# Mutating a minibinder against a bacterial pleckstrin homology domain

The target is a bacterial protein containing a pleckstrin homology domain.

Target sequence: MAKLEQTLSGDFDSILRRIEDGILNGSLSASLEDSSDFHGETARCSVRVFERYSYIGKNRVSMNLTLFQNNETIKLTAITSGGSQAVFFKINTWGEEAFLDKLRELI

Starting binder, 65 residues: DRFSREEEERIKEEMKMIIELVEEFYNALKNGDKKKAEELLKAIKALGMDDDEADILERLIKALQ

Structure prediction before any mutation:
């Protein structure tokens, strides 16, 4: 598993849209598997579960993306999971880390 | 869904080709054959491997020095 956490600024909807479009258009195998959105008076939270095939990992890798805004502060957490250790005994997280690298390009 | 049935079949075939070339790429790295690895990576990119993963393979070639 690999994790990225970051504080962002800007427009919540623009950031989320850029992430969705970039992930889904950046890979022929990418998909949005599930989503949830929560809205309160001063806060909102969006959850997206993406998946794609990793050629390096020889497996599908999922990304759980959570975007949370409280007032002006936007927090991002992305956790990637997947991988087969049987194929690459010391590089079993490279597909998961690569998926986070794609996300880093979009934020 | 994002793709038609025929598009899904083409995508599966292209992915199979990328998978096979990545195996050959790793064999070239194992043998220290930098020129072969570079040729394979060119072909892999032409087939449409994700740019972020292709960048990782390129870094592996550079590590052969």
């Amino acid at each position: 598993m690999a994790k990225l956490e970051q504080t962002l600024s800007g427009d919540f909807d623009s950031i989320l849209r850029r992430i969705e479009d970039g992930i889904l258009n950046g890979s022929l195998s990418a998909s949005l598997e599930d989503s949830s959105d929560f809205h309160g008076e001063t806060a909102r939270c969006s959850v997206r579960v993406f998946e794609r095939y990793s050629y390096i990992g020889k497996n599908r890798v999922s990304m759980n993306l959570t975007l949370f805004q409280n007032n002006e502060t936007i927090k991002l957490t992305a956790i990637t999971s997947g991988g087969s250790q049987a194929v690459f005994f010391k590089i079993n997280t490279w597909g998961e880390e690569a998926f986070l690298d794609k996300l880093r390009e979009l934020i | 869904d994002r793709f038609s049935r025929e598009e899904e079949e083409r995508i599966k075939e292209e992915m199979k080709m990328i998978i096979e070339l990545v195996e050959e790429f790793y064999n070239a790295l194992k043998n220290g054959d930098k020129k072969k690895a570079e040729e394979l990576l060119k072909a892999i990119k032409a087939l449409g491997m994700d740019d972020d993963e292709a960048d990782i393979l390129e870094r592996l070639i550079k590590a052969l020095q």

The site on the target spans the stretch from Gly26 to Ser29, a strand and loop from Arg52 to Ile56, and a helix face from Trp94 to Glu105. All structures and binding effects described here are computed, not measured.

Each step mutates the best design so far, called the parent, which is replaced only when a variant improves on it. Mutated residues belong to the binder, and the partners they touch belong to the target.

## 1. Ile11Tyr + Glu53Ser

Ile11, in helix 1, rests on Leu28. Glu53, in helix 3, packs against Ser54 and Ile56 and hydrogen-bonds to Ser54 and the backbone of Tyr55 and Ile56. Predicted affinity falls sharply, and no reliable binding pose emerges. Serine is probably too short to preserve those bonds, though the tyrosine may also contribute.

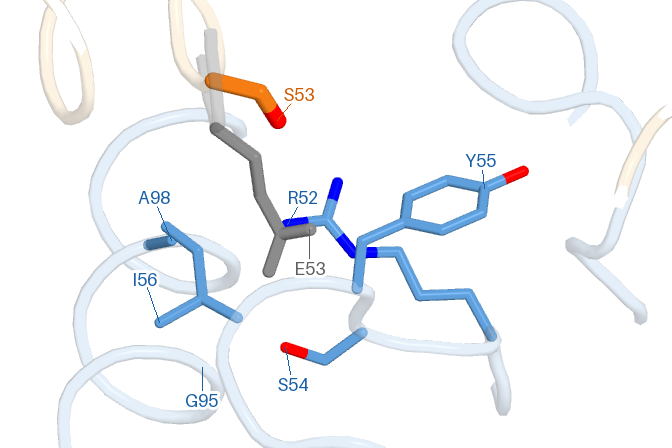
Glu53Ser overlaid on the parent's pose near target Ser54, Tyr55 and Ile56, with the old side chain gray, the new one orange and target residues blue. Throughout, dashed lines are the polar contacts of just the one model drawn; the text goes by what most predictions agree on, which may be fewer bonds.

## 2. Met15Arg + Tyr26Leu + Asp52Ser

In helix 1, Met15 lies against Ser29, Tyr53 and Tyr55, and Tyr26 grazes Ile56. Asp52, in helix 3, forms a salt bridge with Arg52. The result is a steep fall in predicted affinity, with no dependable pose. Burying arginine's charge against the tyrosines is one plausible cost.

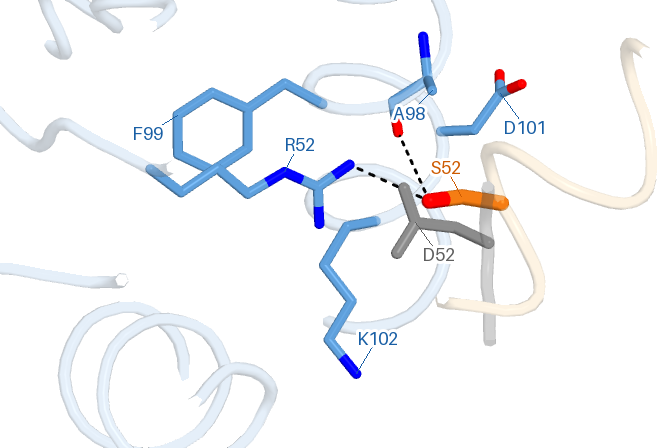
Asp52Ser with target Arg52, Ala98 and Lys102.

## 3. Phe3Ile + Tyr26Leu + Asp52Phe

Phe3, early in helix 1, brushes Leu28, Tyr26 skims Ile56, and Asp52 pairs with Arg52. Predicted affinity falls a long way. Ile3 has no lasting contact, Leu26 meets Phe88, and Phe52 packs against Gly26, Ser27, Arg52, Phe99 and Lys102. Binder Arg2 loses backbone hydrogen bonds to target Leu24 and Ser27, suggesting that the new packing comes with a shifted fit.

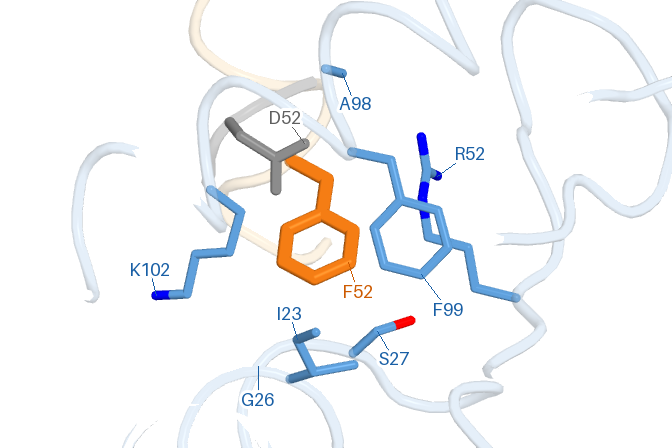
Asp52Phe among target Gly26, Ser27, Arg52, Phe99 and Lys102.

## 4. Glu23Gln + Asp52Phe

Both original residues form salt bridges, Glu23 from helix 1 to Lys58 and Asp52 to Arg52. Predicted affinity falls. Gln23 hydrogen-bonds to Lys58, while Phe52 lies against Arg52, Ala98 and Lys102. A ring unable to hydrogen-bond may suit these charged surroundings poorly.

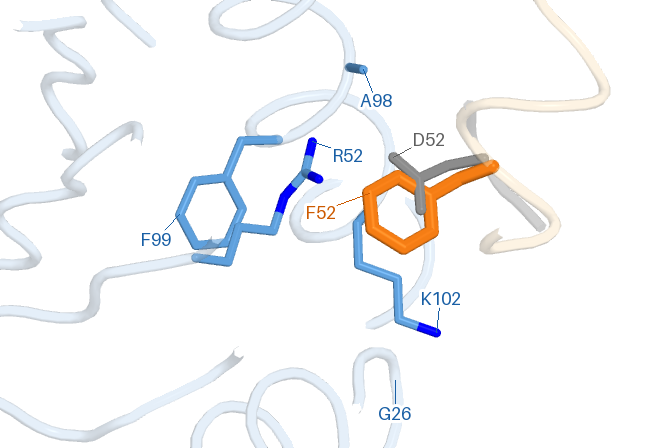
Asp52Phe beside target Arg52, Ala98 and Lys102.

## 5. Tyr26Thr + Asp50Thr + Glu53Lys

Tyr26 lightly touches Ile56, and Glu53 holds the Ser54–Ile56 segment. Asp50, in the loop before helix 3, hydrogen-bonds to Ser27 and pairs with Arg52. Predicted affinity falls heavily, leaving the pose uncertain. Removing two carboxylates and adding a positive charge near the target's arginine is a likely cause.

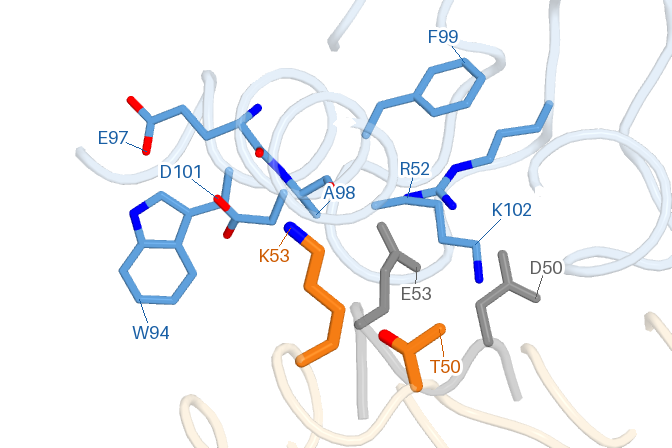
Glu53Lys and Asp50Thr overlaid on the parent's pose, with target Arg52, Trp94 and Ala98.

## 6. Arg2Lys + Glu23Tyr + Glu53Asp

Arg2, at the start of helix 1, hydrogen-bonds to the backbone of Leu24, Ser27 and Ala30. Glu23 pairs with Lys58, and Glu53 bonds to Ser54–Ile56. A large fall in predicted affinity follows, without a convincing pose. Aspartate keeps the charge but is one carbon shorter, so reach may matter at position 53.

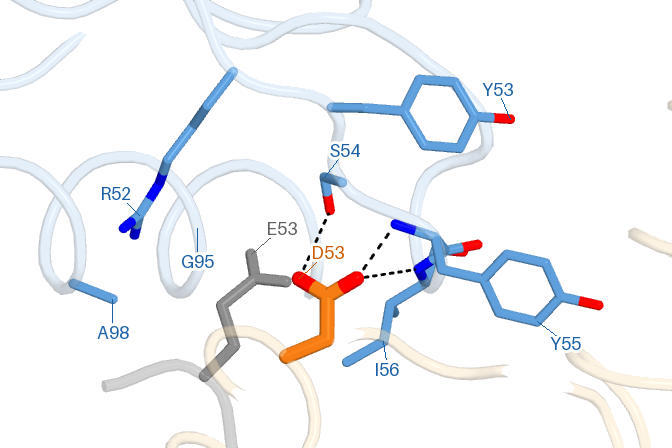
Glu53Asp beside target Ser54, Tyr55 and Ile56.

## 7. Met15Glu + Asp52Glu

Met15 covers Ser29, Tyr53 and Tyr55, and Asp52 bridges to Arg52. Here predicted affinity falls markedly. Glu15 touches Leu28 and Tyr55. Glu52 keeps the bridge and reaches Ala98 and Lys102, but also approaches the like-charged Glu105. That repulsion, a partly buried charge at 15 and the loss of binder Arg2's bonds to Leu24 and Ser27 could all contribute.

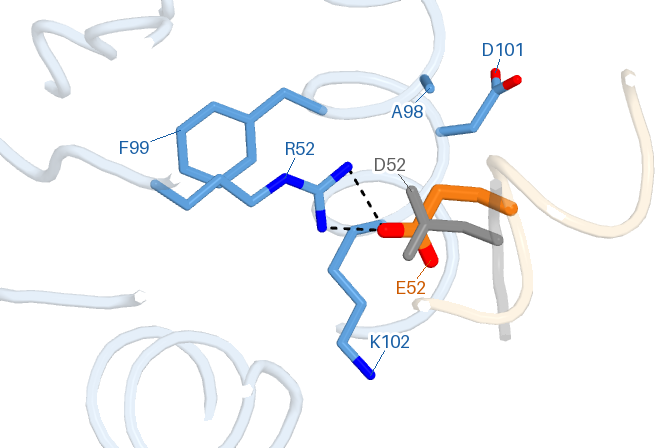
Asp52Glu with target Arg52, Ala98, Asp101 and Lys102.

## 8. Arg2Lys + Glu23Ser + Tyr26Phe

Arg2 bonds to the target backbone, Glu23 pairs with Lys58, and Tyr26 grazes Ile56. Predicted affinity is essentially unchanged, so the parent stays. Lys2 keeps the bonds to Leu24, Ser27 and Ala30, while Ser23 and Phe26 make no persistent contact. The Lys58 salt bridge appears dispensable, and Arg2Lys looks an unlikely cause of the fall in step 6.

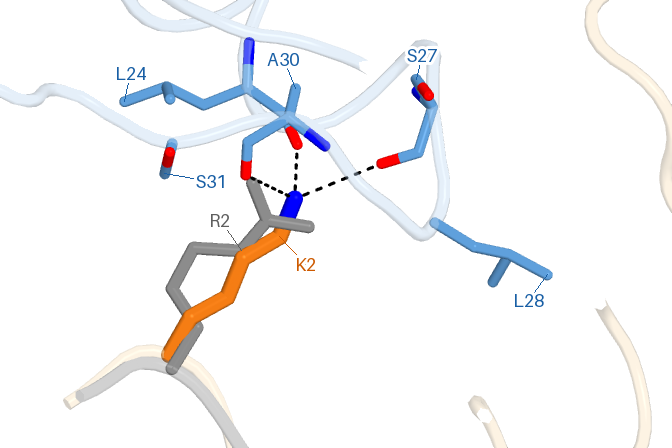
Arg2Lys beside target Leu24, Ser27 and Ala30.

## 9. Ile19Phe + Leu57Ser

Ile19, in helix 1, sits against Tyr53 and Tyr55, and Leu57, in helix 3, against Ile56. The pair brings a severe fall in predicted affinity, and no pose is trustworthy. Phenylalanine may crowd the tyrosines, while serine gives up nonpolar surface.

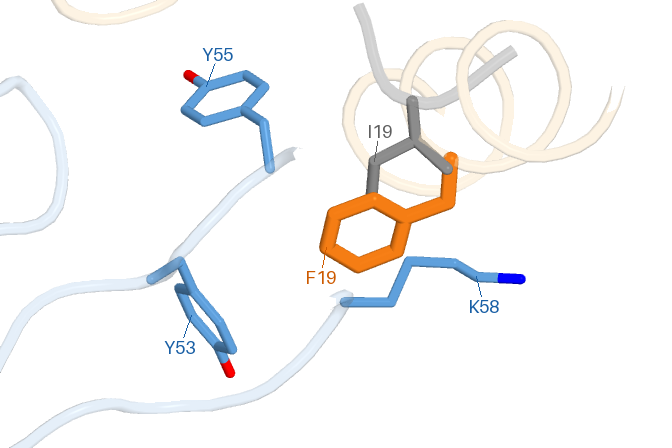
Ile19Phe near target Tyr53, Tyr55 and Lys58.

## 10. Phe3Tyr + Gly32Arg + Ile44Ala

Phe3 just reaches Leu28. Gly32, in a loop, and Ile44, in helix 2, have no regular partner on the target. Predicted affinity rises, and this variant becomes the parent. None of the new side chains holds a steady contact. Elsewhere, binder Met15 gains packing on Leu28 and binder Arg2 loses its bond to Ser27. The contacts leave the gain largely unexplained.

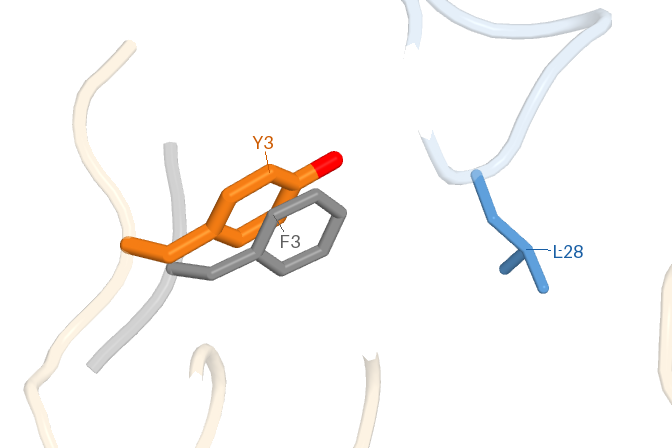
Phe3Tyr with target Leu28.

## 11. Ile18Val + Ile19Tyr + Glu53Ala

In helix 1, Ile18 leans on Tyr55, and Ile19 on both Tyr53 and Tyr55. Glu53 bonds to Ser54–Ile56. Predicted affinity falls far below the parent's, with no settled pose. Alanine's side chain cannot hydrogen-bond, and resizing both isoleucines may spoil the fit around Tyr55.

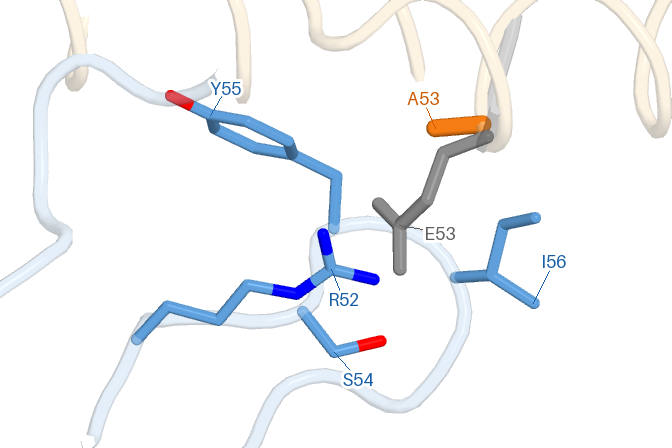
Glu53Ala overlaid on the parent's pose near target Ser54, Tyr55 and Ile56.

## 12. Ile56Val + Leu57Pro

The binder's Ile56 and Leu57, both in helix 3, pack against the target's Ile56. Predicted affinity falls steeply, and the pose is unresolved. Proline lacks the backbone NH that a helix needs, so it probably distorts this segment, while valine shortens the packing surface.

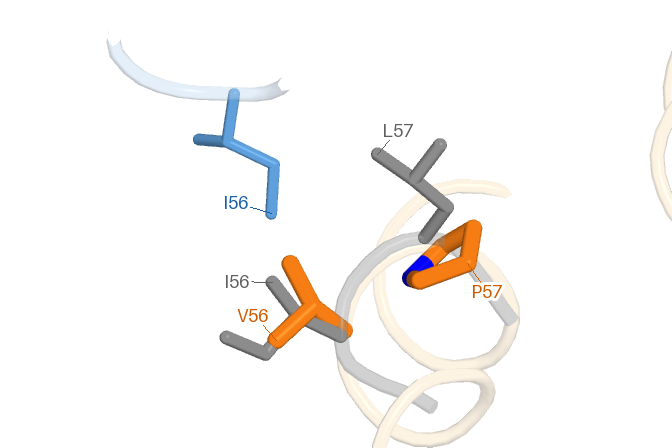
Ile56Val and Leu57Pro overlaid on the parent's pose beside target Ile56.

## 13. Tyr26Ser + Leu47Pro + Leu57Phe

Tyr26 skims Ile56, Leu47 in helix 2 brushes Leu28, and Leu57 rests on Ile56. With these mutations, predicted affinity falls. Ser26 has no lasting partner, Pro47 still brushes Leu28, and Phe57 reaches both Tyr55 and Ile56. Strain from proline in helix 2 may outweigh the extra contact, or the ring may be too bulky.

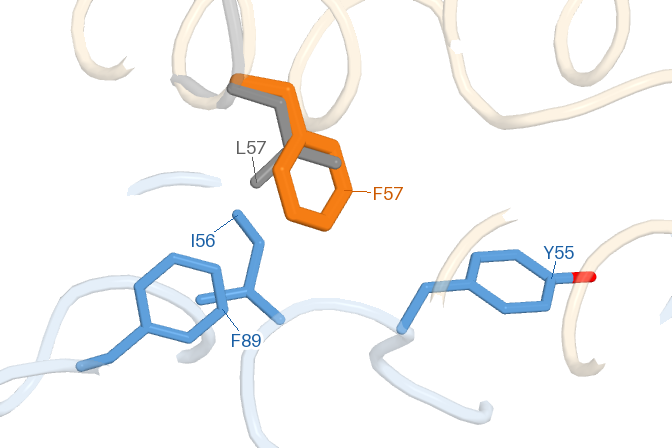
Leu57Phe near target Tyr55, Ile56 and Phe89, with the parent overlaid on the new pose.

## 14. Met15Asn + Asp50Phe

Met15 now covers Leu28, Ser29 and Tyr53, while Asp50 bonds to Ser27 and Arg52. The fall in predicted affinity is large. Asn15 instead touches and hydrogen-bonds to Tyr55, and Phe50 packs against Ser27, Arg52 and Tyr55. These contacts apparently cannot replace methionine's nonpolar reach and aspartate's polar bonds.

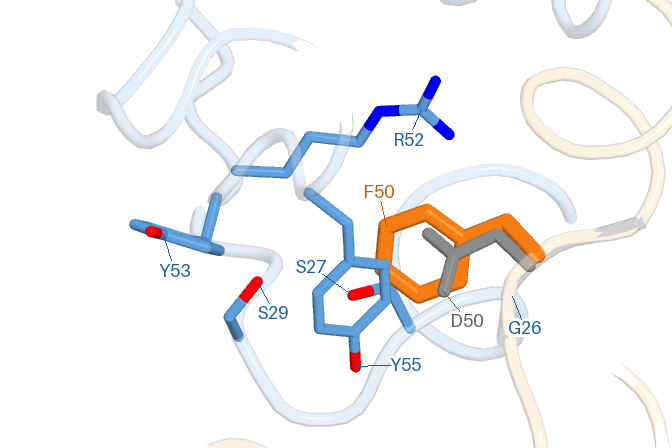
Asp50Phe among target Ser27, Arg52 and Tyr55, with the parent overlaid on the new pose.

## 15. Ile18Arg + Asp50Glu + Asp52Tyr

Ile18 lies on Tyr55, both aspartates pair with Arg52, and Asp50 also bonds to Ser27. Predicted affinity falls drastically, and no credible pose is found. A charge at the nonpolar position 18, or larger side chains crowding target Arg52, could be responsible.

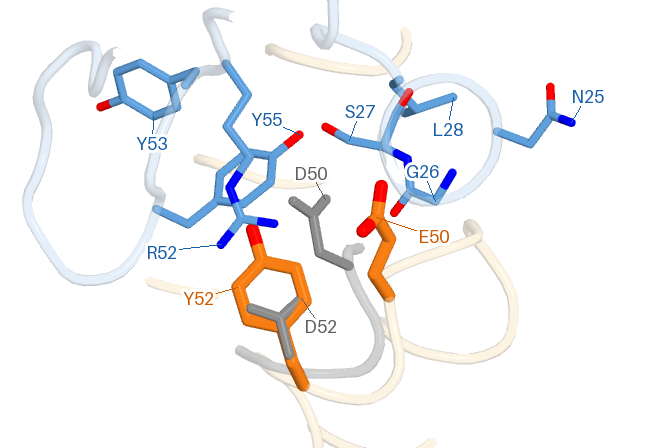
Asp50Glu and Asp52Tyr overlaid on the parent's pose near target Ser27, Arg52 and Tyr55.

## 16. Ile11Lys + Asp52Gln

Ile11 touches Leu28, and Asp52 forms its salt bridge with Arg52. Predicted affinity rises, making this the new parent. Lys11 still packs on Leu28, presumably through its aliphatic stem. Gln52 hydrogen-bonds to Arg52 and Glu105 and lies against Ala98, Asp101 and Lys102, while binder Asp50 keeps its bridge to Arg52. Unlike glutamate, a neutral amide can bond to both charges without repulsion. That may explain the gain, although neither mutation is tested alone.

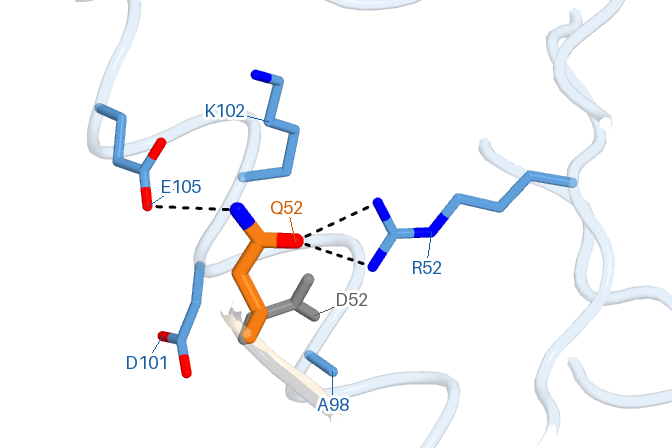
Asp52Gln among target Arg52, Asp101, Lys102 and Glu105, with the parent overlaid on the new pose.

## 17. Asp50Ser + Glu53Lys + Leu57Ile

Asp50 engages Ser27 and Arg52, Glu53 holds Ser54–Ile56, and Leu57 meets Ile56. Predicted affinity falls sharply, with no reliable pose. As in step 5, the likely cost is losing both carboxylates while bringing a lysine near target Arg52.

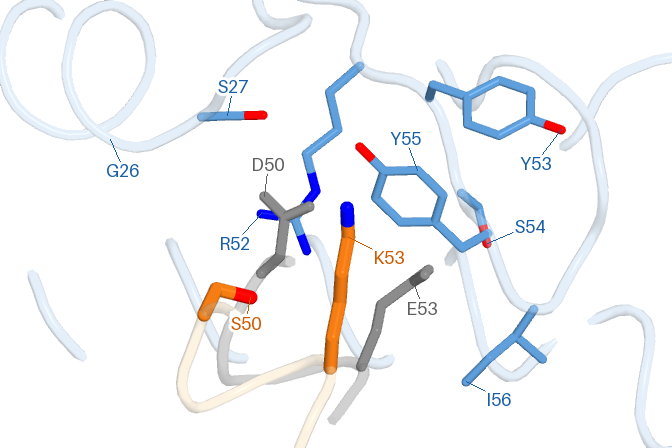
Glu53Lys and Asp50Ser overlaid on the parent's pose near target Ser27, Arg52 and Ser54.

## What the target favors

The best design is that of step 16, carrying Phe3Tyr + Ile11Lys + Gly32Arg + Ile44Ala + Asp52Gln. Its predicted affinity is far above that of the starting binder, and its interface is modelled with confidence.

Final sequence: DRYSREEEERKKEEMKMIIELVEEFYNALKNRDKKKAEELLKAAKALGMDDQEADILERLIKALQ

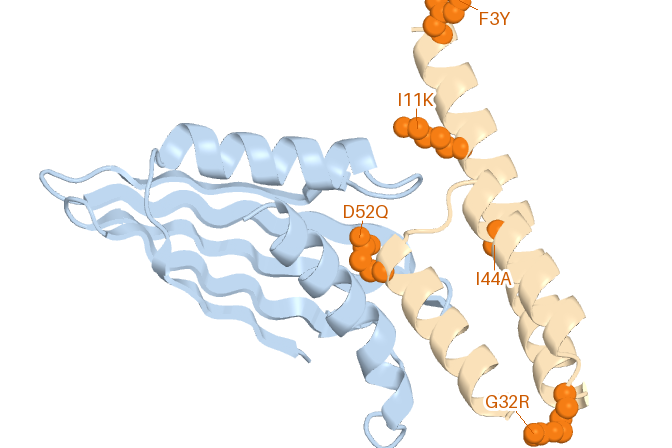
The final complex, with the target pale blue, the binder pale orange and side chains that differ from the start as orange spheres.

Because the mutations come in groups, preferences at single positions remain inferences. The predictions favor aliphatic side chains in two patches. Binder Met15, Ile18, Ile19 and Met49 together cover target Leu28, Tyr53 and Tyr55, while binder Ile56, Leu57 and Leu60 cover target Ile56 and Trp94.

The favored polar residues are Asp50, for target Ser27 and Arg52; Glu53, long enough to reach target Ser54 and the adjoining backbone; and neutral Gln52, between target Arg52 and Glu105. Binder positions 2 and 11 accept lysine, and position 23 seems not to need its charge.

The predictions argue against replacing Asp50 or Glu53, even with the other acidic residue. They also disfavor charged or polar residues at 15, aromatic rings at 19 or 52, and proline within the helices.